Interviewer: The target is Peptidase C39 bacteriocin processing, from Thermus, with this sequence: MATLLTYYYDDPATESEVLEVAVRETEASGKDPREGLTALSLKRYLEGRGYEVRAYRVNLEQLADYFRWGGLPVIGHVTKPQLHFLVIAGLVDPPGGGPAQVLLADSSWGRRIVPIEALVTEKGFSGVILLALPRSAAQMGRVRANQEAELSWALSRLRRLEALGGRWP

The starting minibinder is: MSFLEFLLEIIESFADLSNLSKEDENVLEEFLSLMQRVIEEGLSDEEIKEALKDMRKRMGDKDLWDFAKSIFAVFRFELKN

Predicted starting complex, target first:
């Protein structure tokens, strides 16, 4: 959550701040916060910061279609190793072929590129995503610029791996 | 369909706040018409991509275009899901 706001949305937040508010929202709804944060509590947190937020349940084909049409970074709900939320920043189709790759970001380990199927098989993606609309055109521009920079990095890394794997002397 | 209408209104509202050239106003009107046609006619992805490619080339205000295009991605996603 804080990675989305701080890095992509240029709306600084800390993990402690997000956690504190989301726990309070979970308790106010009558749920035990020790079961982890809920998508609803995080949605309400983002709404409190002034964002229009939509929650969707999607399969991998729908998620890939969203990003191929220029979709914004989203927050995804994952179950492995534990229930938590991470940023799904975008999708890259490798230039040499093969499965589509997704760029993931998490405050715990930074950024990773994985095949989209690994979102389910390795991360236990539940299908739930949260989409927050940027609050202004200026913020939208920054979100897109940050996303494009990260996708460019991901593409460069995939090209490097392809060159090593297929053309290494 | 209040979320789809909300997305259209966001684009219109932002355009009203901008000092748009006449050509950019025309491109934006075509863009909004395209969104309505997607709802009503079920255009193919190829038809949509060709229209968007042409509008991108003609649009002078690139920040407004990036805004509108990103809203379109959300709009299409909501419509299909």
């Amino acid at each position: 959550m804080a990675t989305l706001l701080t890095y992509y949305y240029d709306d600084p937040a800390t993990e402690s701040e997000v956690l504190e508010v989301a726990v309070r929202e979970t308790e106010a709804s009558g749920k035990d916060p020790r079961e982890g944060l809920t998508a609803l509590s995080l949605k309400r947190y983002l709404e409190g910061r002034g964002y229009e937020v939509r929650a969707y349940r999607v399969n991998l084909e729908q998620l890939a279609d969203y990003f191929r049409w220029g979709g914004l970074p989203v927050i995804g709900h994952v179950t492995k190793p534990q229930l938590h939320f991470l940023v799904i920043a975008g999708l890259v189709d490798p230039p040499g072929g093969g499965p589509a790759q997704v760029l993931l970001a998490d405050s715990s380990w930074g950024r990773r590129i994985v095949p989209i199927e690994a979102l389910v098989t390795e991360k236990g993606f539940s299908g739930v995503i949260l989409l927050a609309l940027p609050r202004s055109a200026a913020q939208m521009g920054r979100v897109r610029a940050n996303q494009e920079a990260e996708l460019s990095w991901a593409l460069s890394r995939l090209r490097r791996l392809e060159a090593l794997g297929g053309r290494w002397p | 369909m209040s979320f789809l209408e909300f997305l259209l209104e966001i684009i219109e509202s932002f355009a009203d706040l901008s000092n748009l050239s006449k050509e950019d106003e025309n491109v934006l009107e075509e863009f909004l018409s395209l969104m309505q046609r997607v709802i009503e006619e079920g255009l193919s992805d190829e038809e949509i991509k060709e229209a968007l490619k042409d509008m991108r080339k003609r649009m002078g205000d690139k920040d407004l275009w990036d805004f509108a295009k990103s809203i379109f991605a959300v709009f299409r996603f909501e419509l299909k899901n």

Designer: All structures and outcomes are computed rather than measured, with each effect drawn from comparing predicted interfaces.

Interviewer: What does the binder change F14L do in the first round?

Designer: It is predicted to be helpful and enters the parent sequence, the best design so far. F14, in the binder's first helix, rests against target A137, whereas leucine has no consistent partner. The contacts do not explain the gain.

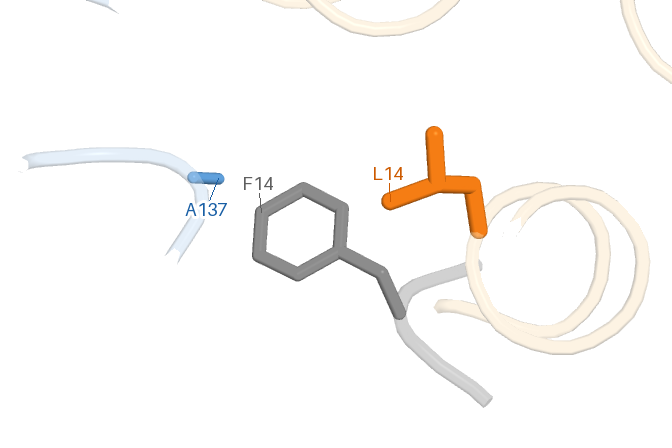
F14L beside target A137, with the old side chain gray, the new one orange and target residues blue. Dashes in these pictures mark polar contacts in a single prediction; the text goes by what most predictions agree on, which may be fewer bonds.

Interviewer: How about L34S, in the second helix?

Designer: It scores far below the parent sequence and is dropped. L34 has no regular contact with the target, yet with serine the binder cannot be placed reliably. The leucine may support the binder's own hydrophobic core, which a small polar side chain would fill poorly.

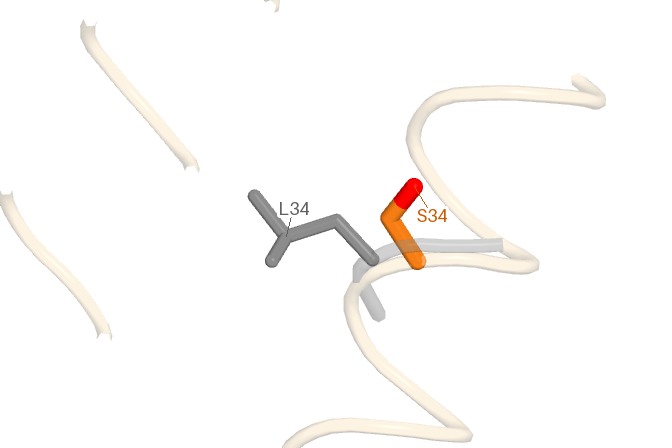
L34S, with no target residue near enough to draw.

Interviewer: What comes of combining I10M, F67T, I71V and V74I?

Designer: The set scores above the parent sequence, and all four are carried forward. In the first helix, M10 reaches target S136, A137 and M140, where isoleucine has no lasting contact. In the fourth, I74 keeps valine's partners, target L131 and L133, and adds L72. The smaller T67 and V71 stay on target M140, though position 67 gives up A137, which binder L14 now meets. Broader nonpolar coverage may account for the gain, but no single change can be credited.

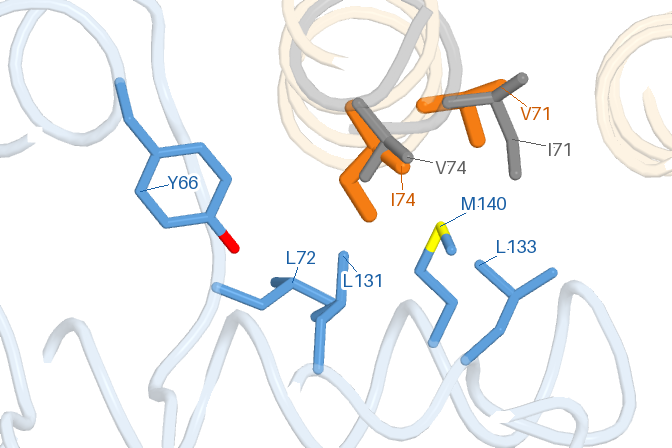
V74I and I71V with target Y66, L72, L131, L133 and M140.

Interviewer: What about reversing a charge in the fourth helix with D66R?

Designer: That is predicted to be very harmful, so aspartate stays. D66 sits near the similarly negative target E148. Arginine forms a salt bridge there and lies against target R144, but binder L7 loses target L133, and binder N81 loses target Y56. Crowding the positive R144, or those distant losses, may outweigh the new bridge.

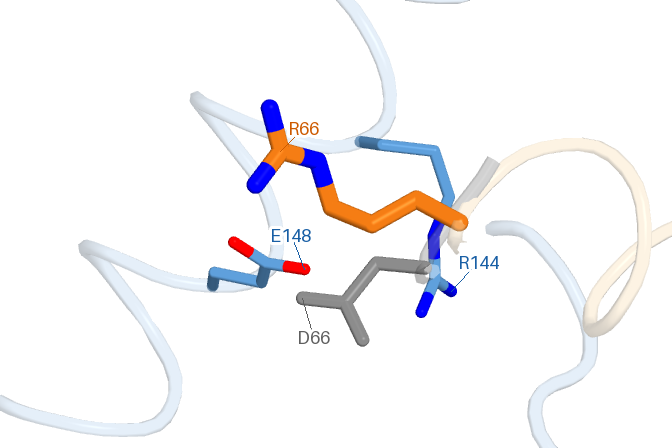
D66R with target R144 and E148.

Interviewer: How does F77H fare, further along that helix?

Designer: It falls far below the parent sequence and is discarded. F77 lies in a hydrophobic patch made of target Y56, V58, Y66 and I129. With histidine, no dependable arrangement of the complex emerges. Its smaller, more polar ring probably suits this patch poorly.

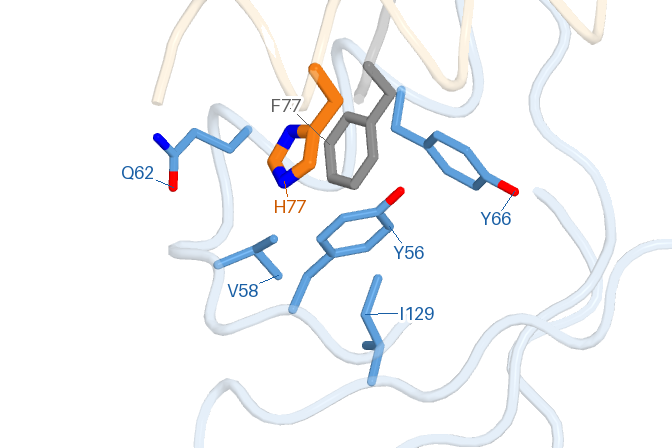
F77H with target Y56, V58, Q62, Y66 and I129.

Interviewer: The next round brings L14I, L52V, D66N and R76K together. What happens?

Designer: The combination is predicted to be strongly harmful, and none of it is kept. I14 only grazes target A137, and V52, in the third helix, only grazes target W69, where the leucines sit snugly. N66 removes the charge near target E148 and just brushes R144. K76 preserves arginine's salt bridge to target D65 and its contact with W69. Binder D45 also loses W69, and binder I74 loses target L133. Looser packing is a plausible cause, but the changes cannot be separated.

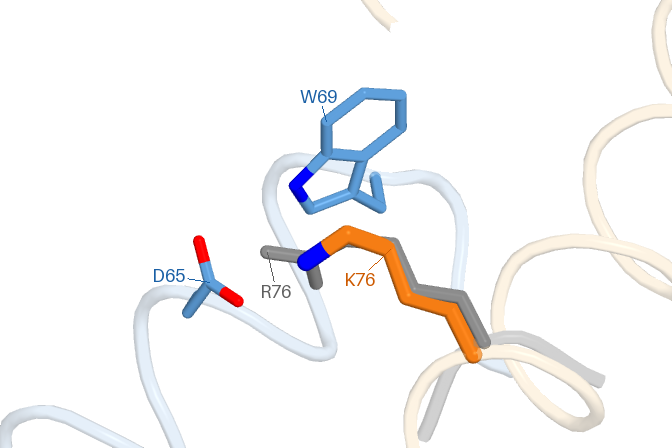
R76K with target D65 and W69.

Interviewer: And I74P?

Designer: It scores far below the parent sequence, which keeps isoleucine. I74 covers target L72, L131 and L133, while proline retains only L131 and picks up target Y66. Binder M10 also comes off target M140. Proline lacks the backbone hydrogen that a helix uses for bonding, so it may distort the fourth helix as well as covering less surface.

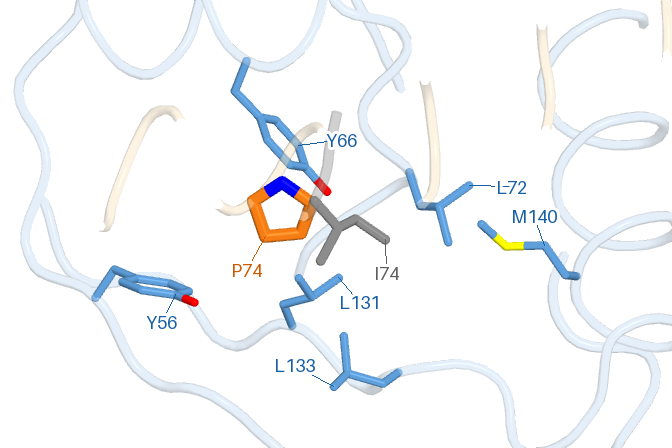
I74P with target Y56, Y66, L72, L131, L133 and M140.

Interviewer: Back in the first helix, what does F6W do?

Designer: It is predicted to do substantial harm and is rejected. F6 rests on target L133, whereas tryptophan merely skims target E52 and R54. Binder L14 gains contacts, but binder F3 and L7 both leave L133. The larger ring seems to displace the start of the helix.

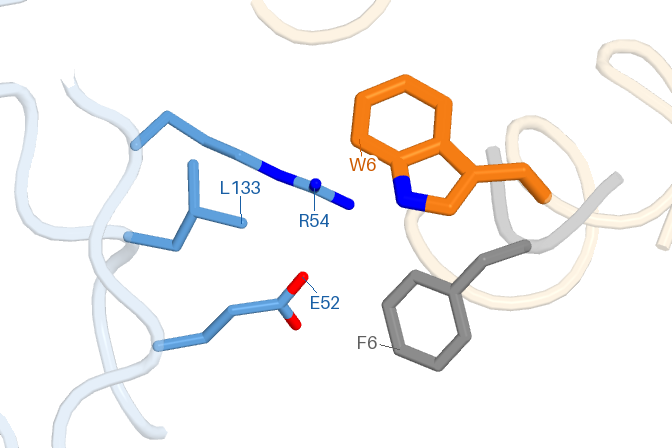
F6W with target E52, R54 and L133, the old binder overlaid on the new pose.

Interviewer: What follows from F72S, in the fourth helix?

Designer: The design lands far below the parent sequence, so F72 remains. Its ring lies against target W69. Serine makes a hydrogen bond to that tryptophan instead, but the binder shifts, and its F3 and L7 lose target L133. A hydrogen bond apparently cannot replace the broad contact between rings.

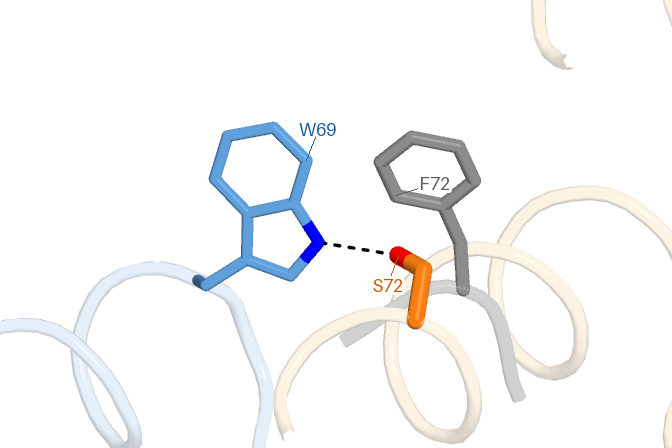
F72S beside target W69.

Interviewer: How does nearby S70V turn out?

Designer: It is predicted to be very harmful and is left out. S70 forms a hydrogen bond to the backbone of target G70 while touching target L72 and R144. Valine keeps the latter two and adds target M140, but has no hydroxyl for the bond. Binder F3 and F6 also lose target L133, suggesting that serine helps set the binder's position.

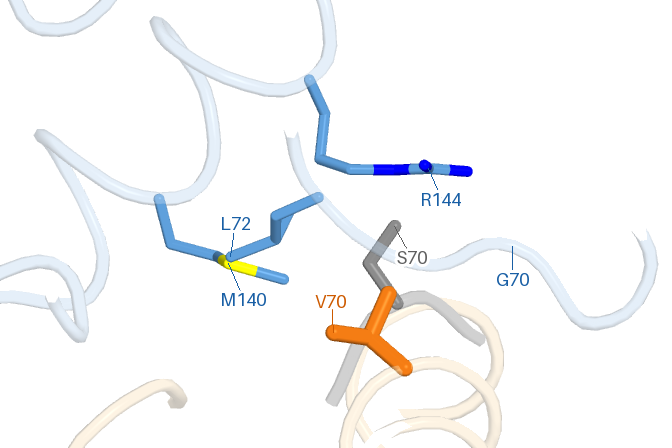
S70V with target G70, L72, M140 and R144.

Interviewer: What about a round with M10F, D45N, S70T and R76V?

Designer: Together they score far below the parent sequence, and all are dropped. F10 adds target L133 to methionine's contacts, and N45 stays on target W69 as aspartate does. T70 forms its hydrogen bond with target R144 instead of G70. V76 gives up both the salt bridge to target D65 and the contact with W69. The losses at binder positions 70 and 76 are reasonable suspects, though neither change is isolated.

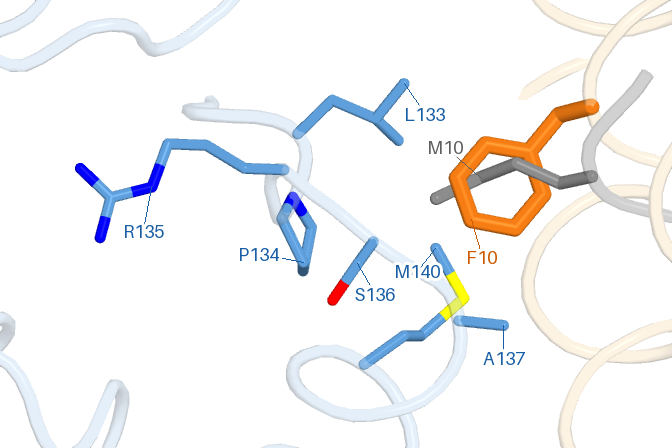
M10F with target L133, P134, R135, S136, A137 and M140.

Interviewer: What is the effect of F77L?

Designer: It is predicted to be harmful, so phenylalanine stays. Leucine still meets target Y56 and Y66 but misses V58 and I129. The setback is smaller than with histidine, which suggests that this patch favors both nonpolar character and the reach of a full phenyl ring.

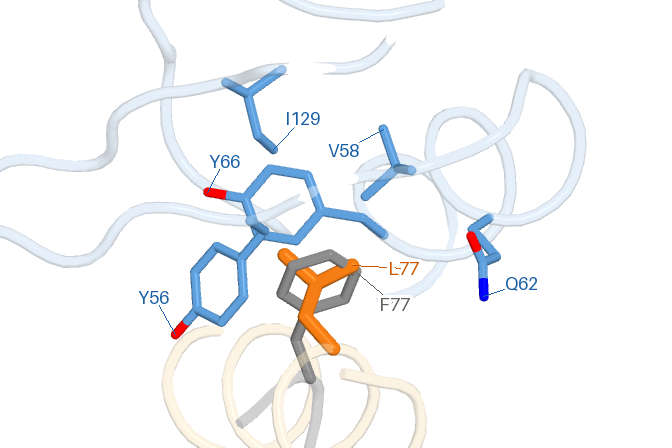
F77L with target Y56, V58, Q62, Y66 and I129.

Interviewer: And A15R, in the first helix?

Designer: It scores above the parent sequence and is carried forward. Neither alanine nor arginine holds a contact with the target. Elsewhere, binder L17 gains target A137 and A138, and binder D66 is no longer close to target E148, although binder I74 and F77 lose target L133 and I129, respectively. The benefit is probably indirect, perhaps through how the helix settles.

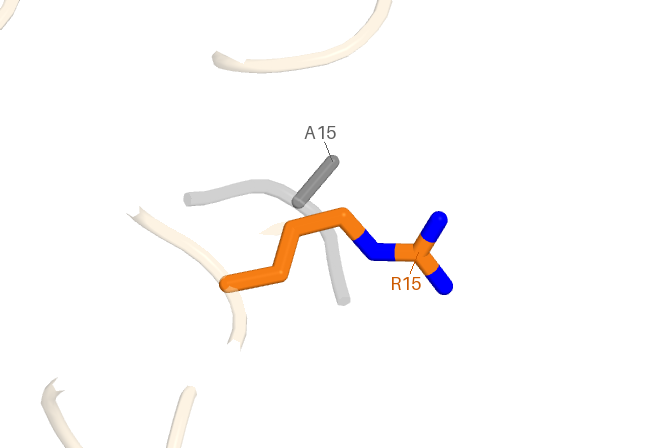
A15R, with no target residue within drawing distance.

Interviewer: What does E78K do, late in the fourth helix?

Designer: It scores below the new parent sequence and is not kept. E78 makes a salt bridge with target R54 and a hydrogen bond with target Y56. Lysine loses both and puts a positive charge beside R54, so repulsion likely adds to the cost.

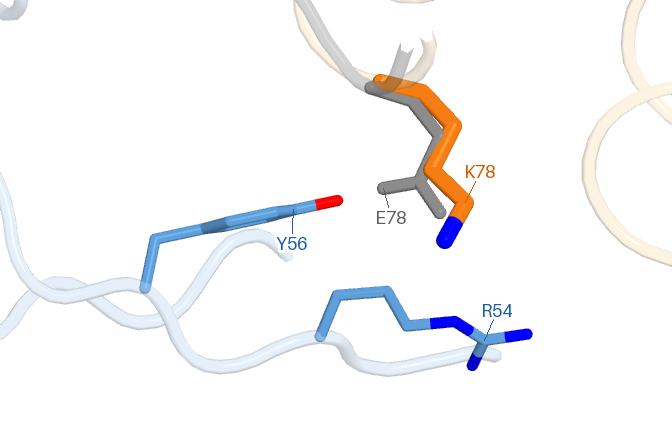
E78K with target R54 and Y56.

Interviewer: How does S70P compare?

Designer: The change is predicted to be harmful, and serine remains. Proline keeps target L72 and adds M140 and R144, but the hydrogen bond to target G70 disappears, and binder M10 loses target L133, S136 and A137. The valine, threonine and proline variants all lack that bond, which supports the inference that it matters more than extra packing.

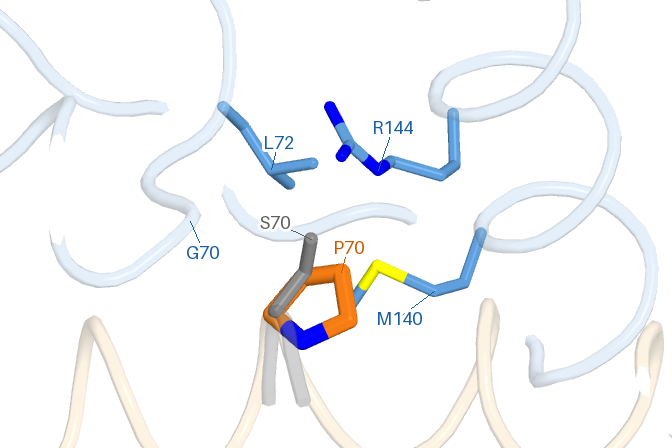
S70P with target G70, L72, M140 and R144.

Interviewer: What happens with D66E?

Designer: It is predicted to be harmless, scoring about level with the parent sequence, which keeps aspartate. D66 leans on target R144. The longer glutamate adds a salt bridge there but also approaches the negative target E148, while binder L17 loses target A137 and A138. These effects may cancel.

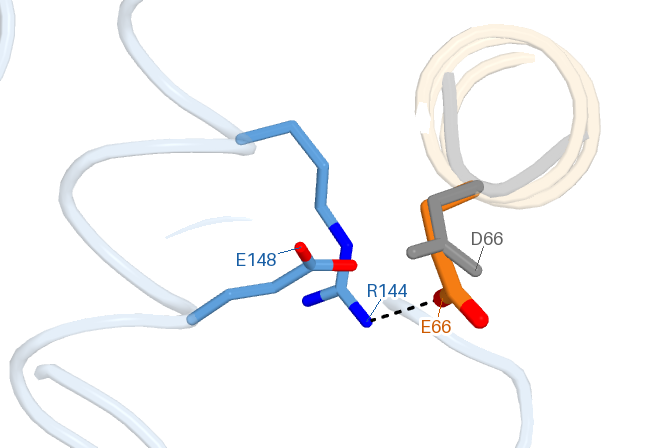
D66E with target R144 and E148.

Interviewer: Which design is best overall?

Designer: The one carrying I10M, F14L, A15R, F67T, I71V and V74I. It scores far above the start, and its interface is predicted with confidence.

Its sequence is: MSFLEFLLEMIESLRDLSNLSKEDENVLEEFLSLMQRVIEEGLSDEEIKEALKDMRKRMGDKDLWDTAKSVFAIFRFELKN

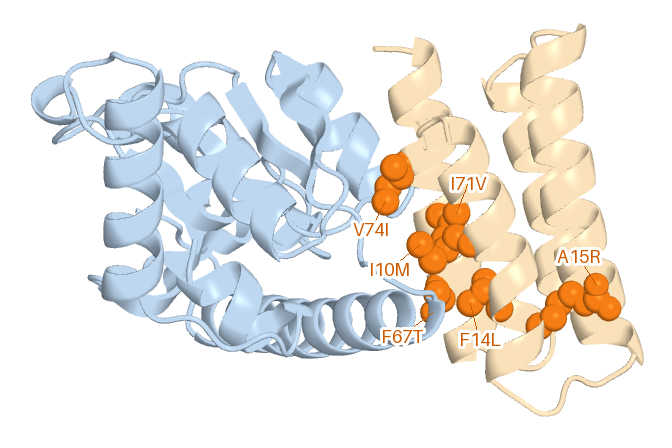
The whole final complex, with the target pale blue, the binder pale orange and side chains that differ from the start as orange spheres.

Interviewer: So what does this target want from a binder?

Designer: The predictions favor an interface built around the binder's fourth helix. That means phenylalanine at 77 for the patch of target Y56, V58 and Y66, an aliphatic side chain such as isoleucine at 74 for target L72 and L131, and serine at 70 for the backbone of target G70. Target W69 is surrounded by binder I48, L52, F72 and their neighbors, with the ring at 72 favored over serine. Charges are complementary, with an acid at binder 78 facing target R54 and a base at binder 76 facing target D65.

The first helix adds nonpolar cover, with binder F3, F6, L7 and M10 on target L133, and binder L14 and L17 on target A137. Away from the interface, leucine is favored over serine at 34, and arginine over alanine at 15.

In the binder, the predictions argue against proline at 70 or 74, valine at 70, tryptophan at 6, smaller side chains at 72 or 77, and positive charge at 66 or 78. They also favor judging each new contact by the whole interface, since a local gain often comes with losses elsewhere.